# Reshaping a minibinder for the Helicobacter ATP synthase epsilon chain

The starting design was an 88-residue helical minibinder that lay across strands and loops of the Helicobacter ATP synthase epsilon chain. All structures and outcomes described here came from computation, and none from experiment.

Target sequence: MEEMKVNITTPEGTIFDQEATSVTLPGIDGEFGVQYNHCDLVTLLKGGVIEIIKNDGAVELVAIDWGYAKVNAHSVDILAHGASALCGDVAQNLAKAKELLQKASMDNIGIASALYKLDKSANKA

Starting design: MSSQERFKKFFKILAEESPDFDELLDELLEKYDDDVDLDKIVDELVEKSKKEFPNISEEDLKYMYKFIVIFYKKFGPEHFIKFIKQLQ

Folding the sequences together gives this model.
Amino acid sequence: MEEMKVNITTPEGTIFDQEATSVTLPGIDGEFGVQYNHCDLVTLLKGGVIEIIKNDGAVELVAIDWGYAKVNAHSVDILAHGASALCGDVAQNLAKAKELLQKASMDNIGIASALYKLDKSANKA
Amino acid sequence: MSSQERFKKFFKILAEESPDFDELLDELLEKYDDDVDLDKIVDELVEKSKKEFPNISEEDLKYMYKFIVIFYKKFGPEHFIKFIKQLQ
Repeated sequence: MEEMKVNITTPEGTIFDQEATSVTLPGIDGEFGVQYNHCDLVTLLKGGVIEIIKNDGAVELVAIDWGYAKVNAHSVDILAHGASALCGDVAQNLAKAKELLQKASMDNIGIASALYKLDKSANKA
Repeated sequence: MSSQERFKKFFKILAEESPDFDELLDELLEKYDDDVDLDKIVDELVEKSKKEFPNISEEDLKYMYKFIVIFYKKFGPEHFIKFIKQLQ
């Protein structure tokens, strides 16, 4: 299968470790998308939302305060300082994600954009 | 102060006060099986350096060192150097 493996880890443990068709990352130089067979790159990630489209089309969001990403043709490996995935107890995890983003020292427009993505996802659940 | 700015400050002090840190980390990774003994590596790093960071709680030191150890294991020493330069 031509699917990429996505791993998101924090010092507290693994947040996401599954295959995905697409991931969107909040890079330091701007938001960018990754799919299978992407060129190699490494970058810092700023506060924002990682958007993951899984193989079944389901969308998962992970808020991060900052991190580091390594991308190659077959994988996306992310180490975040802090992260909150919007799954399981959605109300609790949404609150954690919003707190994380507000502490990430994002500008007001960036915070509003990230919060909007989280609120739209939570309302669909 | 953001968590990223706190981490930048921590790492700057670590680099200045412990220029042999990468050698110490390599030794600990060889001494302990890093897949099983992550907490032991972190605890030893904290113990050997906590006097150099009197204004950082032991809990915060553990979290910062855990990030460094995981980074090193996940990405390797070449990326660690790139990461440090990007933080500066």

The binder met the target with helices 1, 4 and 5. In helix 1, Ser3, Gln4 and Phe7 gathered around the target's Trp66. Helix 4 laid Tyr63, Phe67, Phe71 and Phe75 along a surface running from the target's Pro11 and His81 to its Leu79 and Tyr68, while binder Lys74 formed a salt bridge with target Asp77. In helix 5, His79, Phe83 and Gln86 covered the target's Val42, Leu44 and Tyr68.

Each round applied mutations to the best binder so far, called the incumbent, and compared the result with it.

## Round 1: Phe67Val and Phe75Met

Judged against the incumbent, the variant with Phe67Val and Phe75Met had a looser predicted hold on the target. Phe67 had touched the target's Pro11, Trp66, Leu79 and His81, but valine reached only Pro11. Met75 kept the target's Tyr68 and Leu79 while losing its Lys70 and Asp77. Removing these helix 4 rings probably left the surface poorly covered, although the cost could not be divided between them.

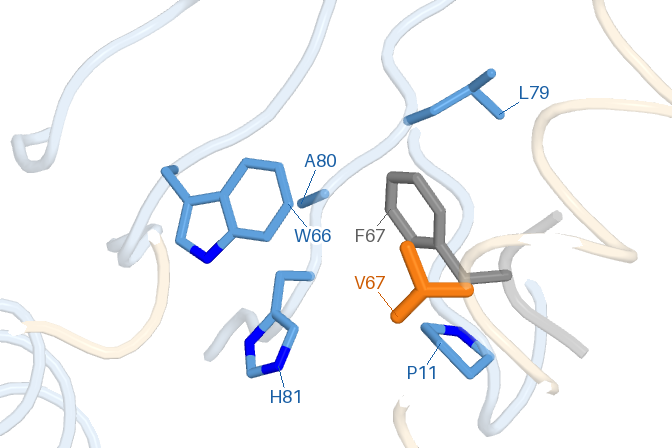
Phe67Val near target Pro11, Trp66, Leu79 and His81, with the old side chain gray, the new one orange and target residues blue. Throughout, dashed lines are the polar contacts of just the one model drawn; only those that persist from model to model count as bonds in the text.

## Round 2: His79Tyr

His79Tyr made essentially no difference to predicted complex formation. Tyrosine stayed against the target's Val42 and Lys70 but gave up histidine's hydrogen bond and packing with target Tyr68. That bond therefore seemed dispensable, and the larger ring offered no evident advantage.

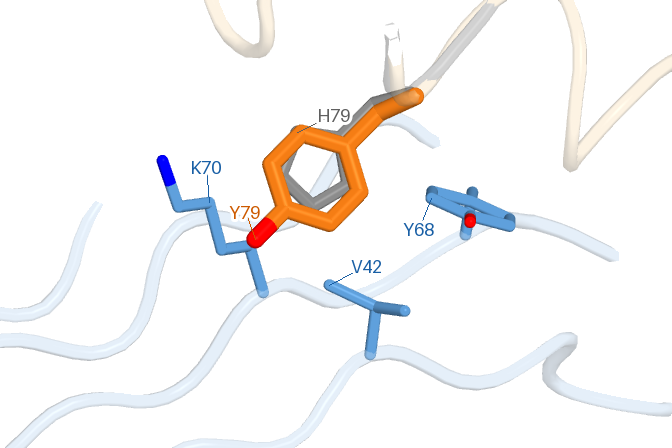
His79Tyr beside target Val42, Tyr68 and Lys70.

## Round 3: Ser3Val and Phe83His

Together, Ser3Val and Phe83His pushed predicted binding neither up nor down. Valine traded serine's hydrogen bonds to target Asp65 and Trp66 for packing against target Asp65 and His81. His83 left the target's Leu44 and Trp66, met its Val42 and formed a backbone hydrogen bond with its Tyr68. Gains and losses may have cancelled.

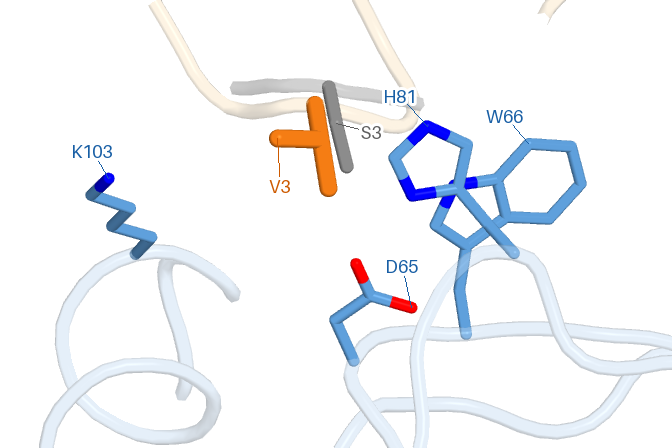
Ser3Val near target Asp65, Trp66 and His81.

## Round 4: Tyr63Pro and Phe83Val

The computed verdict on Tyr63Pro with Phe83Val was reduced binding. Tyr63 had rested against the target's Pro11, Glu12 and His81, hydrogen-bonding to the backbone of the last. Proline kept none of this and could also have strained helix 4. Val83 retained only target Tyr68, so either mutation could have caused the decline.

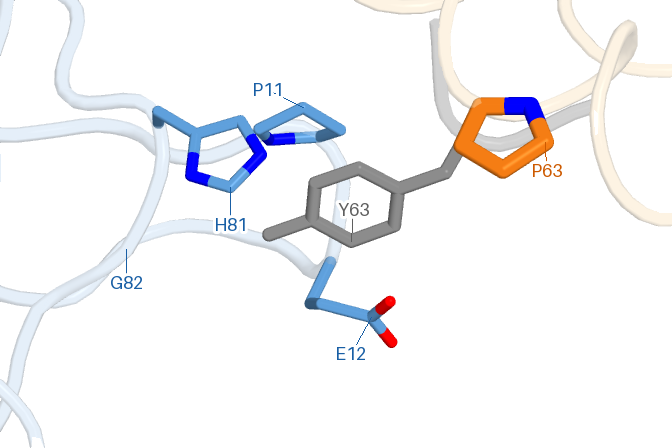
Tyr63Pro near target Pro11, Glu12 and His81.

## Round 5: Tyr63Phe

The Tyr63Phe mutation spared predicted affinity. Without the hydroxyl, the hydrogen bond to target His81 and the contact with target Glu12 disappeared, but the ring still lay against Pro11 and His81. The ring thus appeared to be the useful part of this side chain.

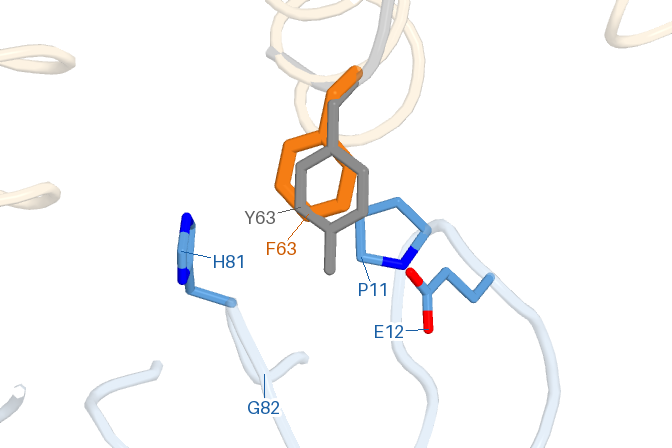
Tyr63Phe beside target Pro11, Glu12 and His81.

## Round 6: Phe67Trp

Compared with the incumbent, the Phe67Trp variant was predicted to hold the target about as firmly. Tryptophan preserved the packing with target Pro11, Trp66 and Leu79, lost His81 and added a hydrogen bond to the backbone of target Ala80. The site apparently had room for a larger aromatic group without rewarding it.

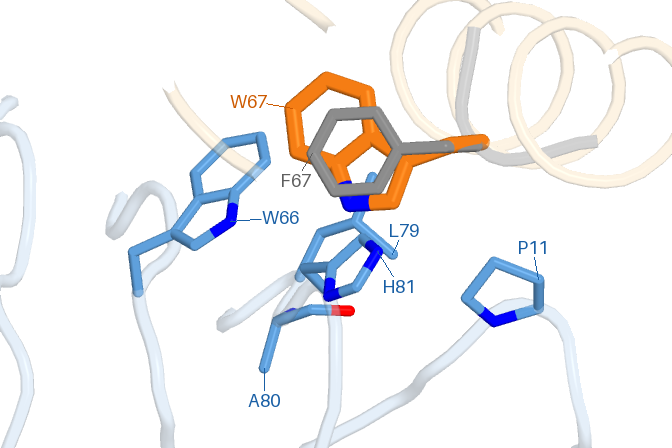
Phe67Trp among target Pro11, Trp66, Leu79, Ala80 and His81.

## Round 7: Asp20Ser

Asp20Ser had no clear consequence for modelled complex formation. This binder loop position lay away from the interface with either side chain, which probably explained why removing its charge mattered so little.

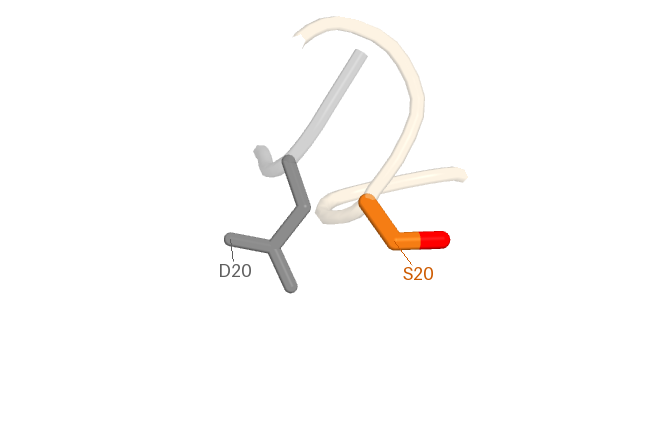
Asp20Ser, with no target residue close enough to be drawn.

## Round 8: Ile84Val

Ile84Val left predicted binding where it was. Although the position belonged to helix 5, neither isoleucine nor the shorter valine made lasting contact with the target, so trimming it removed no packing between the proteins.

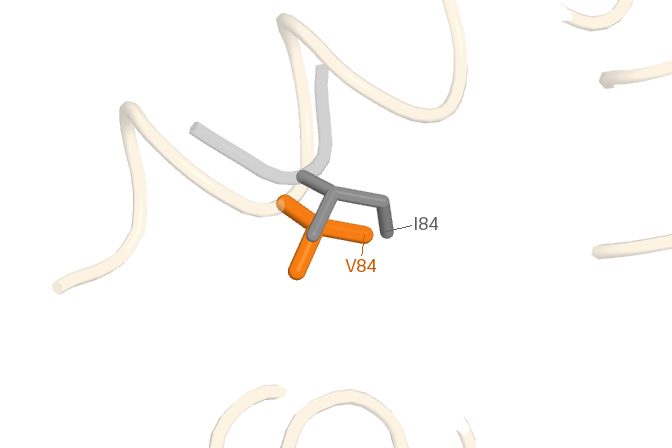
Ile84Val, with no target residue within drawing range.

## Round 9: Gln4Asn and Phe83His

For Gln4Asn with Phe83His, the computed verdict was unchanged binding. The shorter amide still touched target Trp66. His83 again exchanged the target's Leu44 and Trp66 for Val42 and a backbone hydrogen bond with Tyr68, while binder His79 lost its grip on that tyrosine. A polar ring seemed acceptable at position 83.

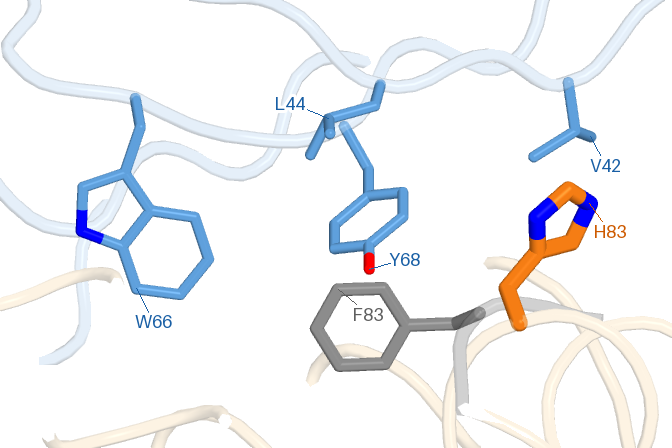
Phe83His near target Val42, Leu44, Trp66 and Tyr68.

## Round 10: Ser3Tyr and Phe7Ile

Ser3Tyr and Phe7Ile together left predicted affinity intact. Tyr3 hydrogen-bonded to the target's Asp65 and His81 and extended to its Ala104. Ile7 maintained phenylalanine's contact with target Trp66, although binder Gln4 slipped away from it. The wider reach of helix 1 brought no net benefit.

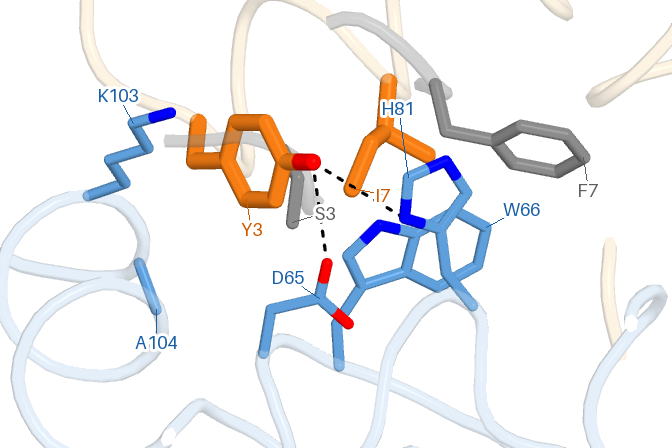
Ser3Tyr and Phe7Ile near target Asp65, Trp66, His81 and Ala104, with the old binder laid onto the new pose.

## Round 11: Leu61Ile

Judged against the incumbent, the Leu61Ile variant had a firmer predicted hold, and it became the new incumbent. Neither side chain at this helix 4 position engaged the target, so the contacts did not explain the gain. A subtle change in the binder's own packing was one possibility.

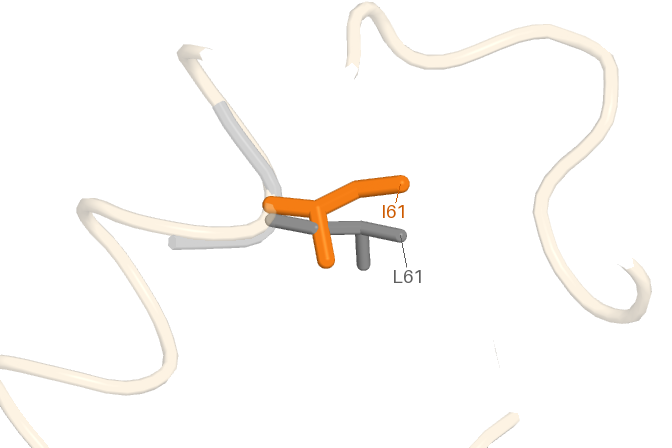
Leu61Ile, with no target residue near enough to appear.

## Round 12: Gln4Arg

Gln4Arg made no appreciable difference to predicted complex formation. Arginine leaned against target Trp66 as glutamine had. Although arginine can interact favorably with aromatic rings, its charge earned nothing evident here.

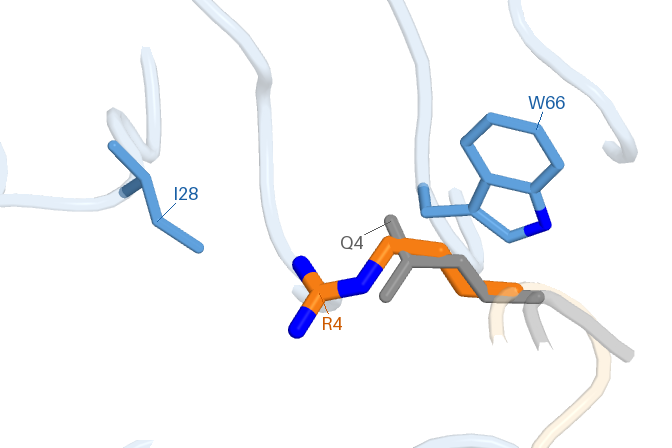
Gln4Arg near target Ile28 and Trp66.

## Round 13: Pro19Ser and Tyr63Met

Pro19Ser with Tyr63Met pushed predicted binding downward. Position 19, in a binder loop, stayed clear of the target. Met63 touched only target Pro11, losing both Glu12 and His81. Since phenylalanine had been tolerated there, loss of the ring was the likelier cause, though an effect of the loop mutation could not be excluded.

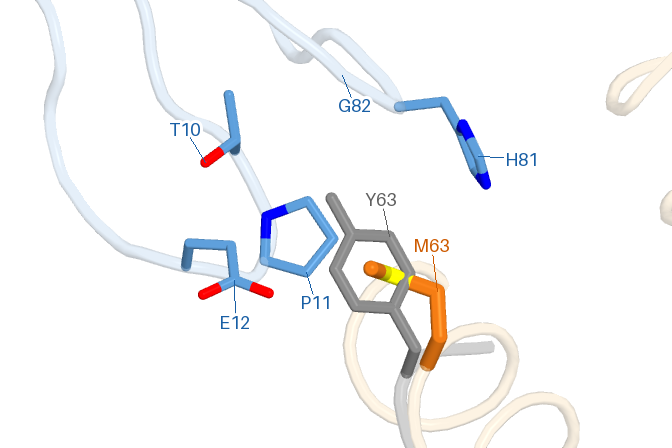
Tyr63Met near target Pro11, Glu12 and His81.

## Round 14: Ser3Pro

The prediction for Ser3Pro was unchanged binding. Proline gave up the hydrogen bonds to target Asp65 and Trp66 and settled against target Asp65 and Lys103. Proline is often tolerated at the beginning of a helix, and serine's bonds appeared to contribute little.

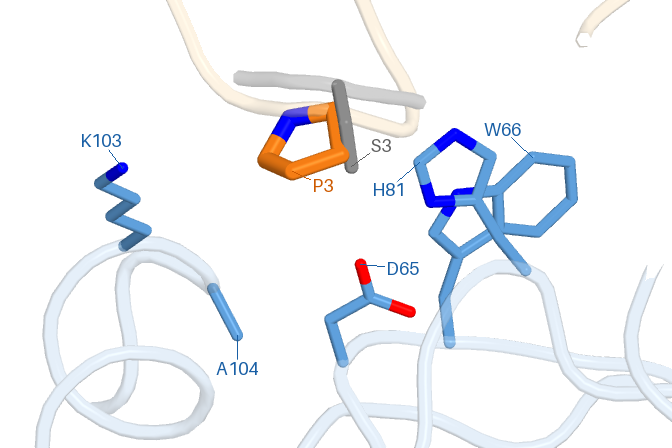
Ser3Pro near target Asp65, Trp66 and Lys103.

## Round 15: His79Asp and Gln86Met

His79Asp and Gln86Met boosted predicted affinity, and both joined Leu61Ile in the incumbent. Asp79 lost target Val42 but kept the hydrogen bond to target Tyr68 and formed a salt bridge with target Lys70. Where Gln86 had touched only the target's Leu44, methionine spread across Val42, Thr43, Leu44 and Tyr68. Charge pairing and broader hydrophobic coverage were both plausible causes, but neither mutation was tested alone.

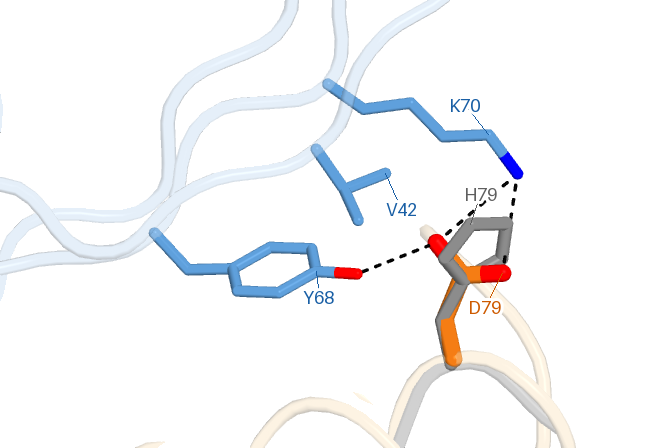
His79Asp beside target Val42, Tyr68 and Lys70.

## Round 16: Phe67Gln and Met86Phe

Relative to the incumbent, the variant with Phe67Gln and Met86Phe had a far looser predicted hold. Gln67 still reached the target's Pro11, Trp66 and His81 but lost its Leu79. Phe86 met the same target residues as methionine. Placing a polar amide in a largely hydrophobic site was a likely cost, although the rigid ring at position 86 might also have fitted poorly.

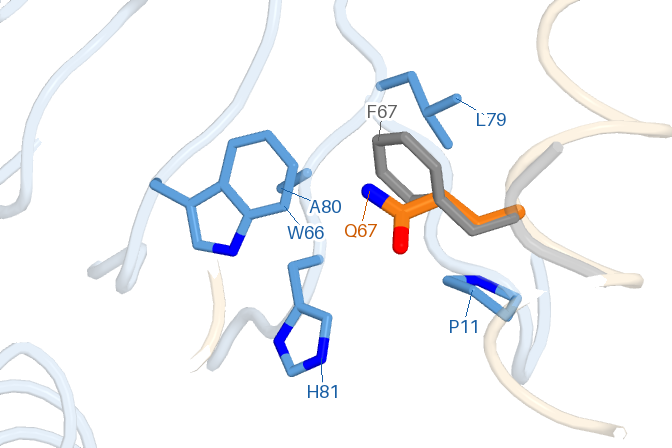
Phe67Gln among target Pro11, Trp66, Leu79 and His81.

## Round 17: Gln4Arg and Lys74Met

Gln4Arg with Lys74Met brought neither gain nor loss in modelled complex formation. Arg4 again lay against target Trp66. Met74 surrendered lysine's salt bridge to target Asp77 and hydrogen bond to target Asn7, resting instead on the target's Thr9 and Leu79. Nonpolar packing may have compensated for the polar interactions.

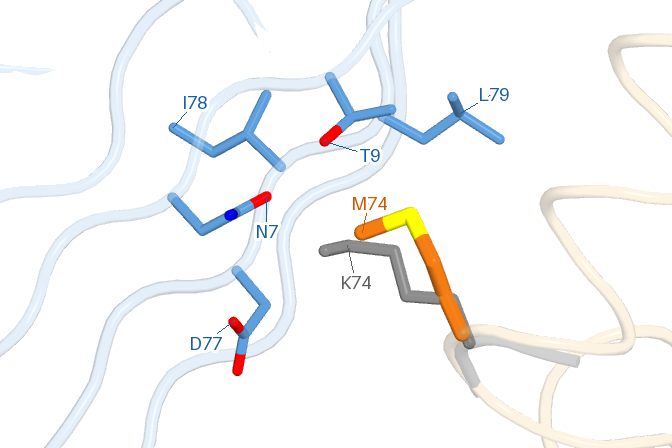
Lys74Met near target Asn7, Thr9, Asp77 and Leu79.

## Round 18: Ser3Pro

Repeated on the updated incumbent, Ser3Pro again barely moved predicted binding. Serine's hydrogen bonds were lost as before, and proline now touched target Asp65 and His81, further suggesting a permissive position.

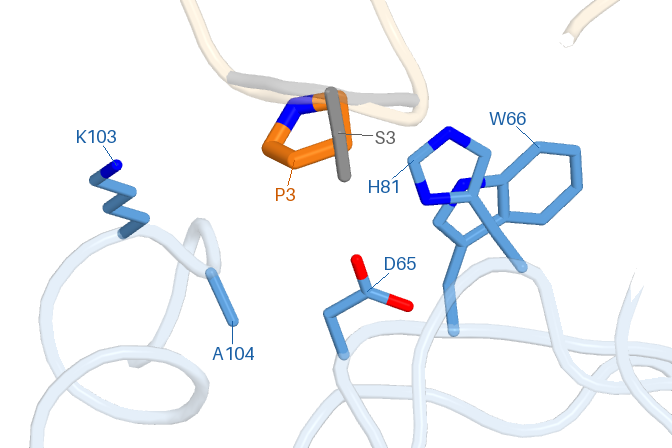
Ser3Pro near target Asp65, Trp66 and His81.

## The final design and the target's preferences

The best design overall was the one from round 15, carrying Leu61Ile, His79Asp and Gln86Met. It was predicted to bind far better than the starting design, with a confidently modelled interface.

Final design: MSSQERFKKFFKILAEESPDFDELLDELLEKYDDDVDLDKIVDELVEKSKKEFPNISEEDIKYMYKFIVIFYKKFGPEDFIKFIKMLQ

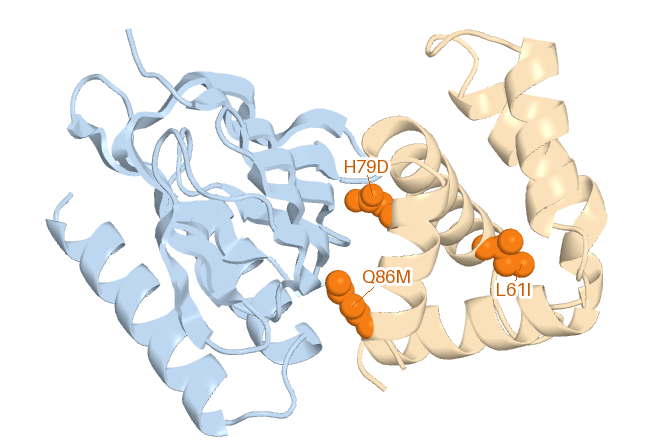
The final complex, with the target pale blue, the binder pale orange and side chains that differ from the start shown as orange spheres.

The predictions favored an aromatic face on binder helix 4: tyrosine or phenylalanine at position 63, against target Pro11 and His81, and phenylalanine or tryptophan at 67, against target Pro11, Trp66 and Leu79. Binder Phe71 and Phe75 extended this face to target Tyr68, though neither was tested alone. Isoleucine was preferred to leucine at binder position 61, for reasons the interface did not reveal.

On helix 5, the predictions favored the combination of aspartate at 79, facing target Lys70, and flexible, hydrophobic methionine at 86, over the target strand from Val42 to Leu44. Binder position 83 accepted phenylalanine or histidine beside target Tyr68. Binder positions 3, 4, 7 and 74 tolerated the substitutions tried, and several hydrogen bonds proved replaceable.

The main thing to avoid was stripping rings from the central binding face. Every variant with a nonaromatic residue at binder position 63 or 67 was predicted to bind more weakly, although each also carried a second mutation.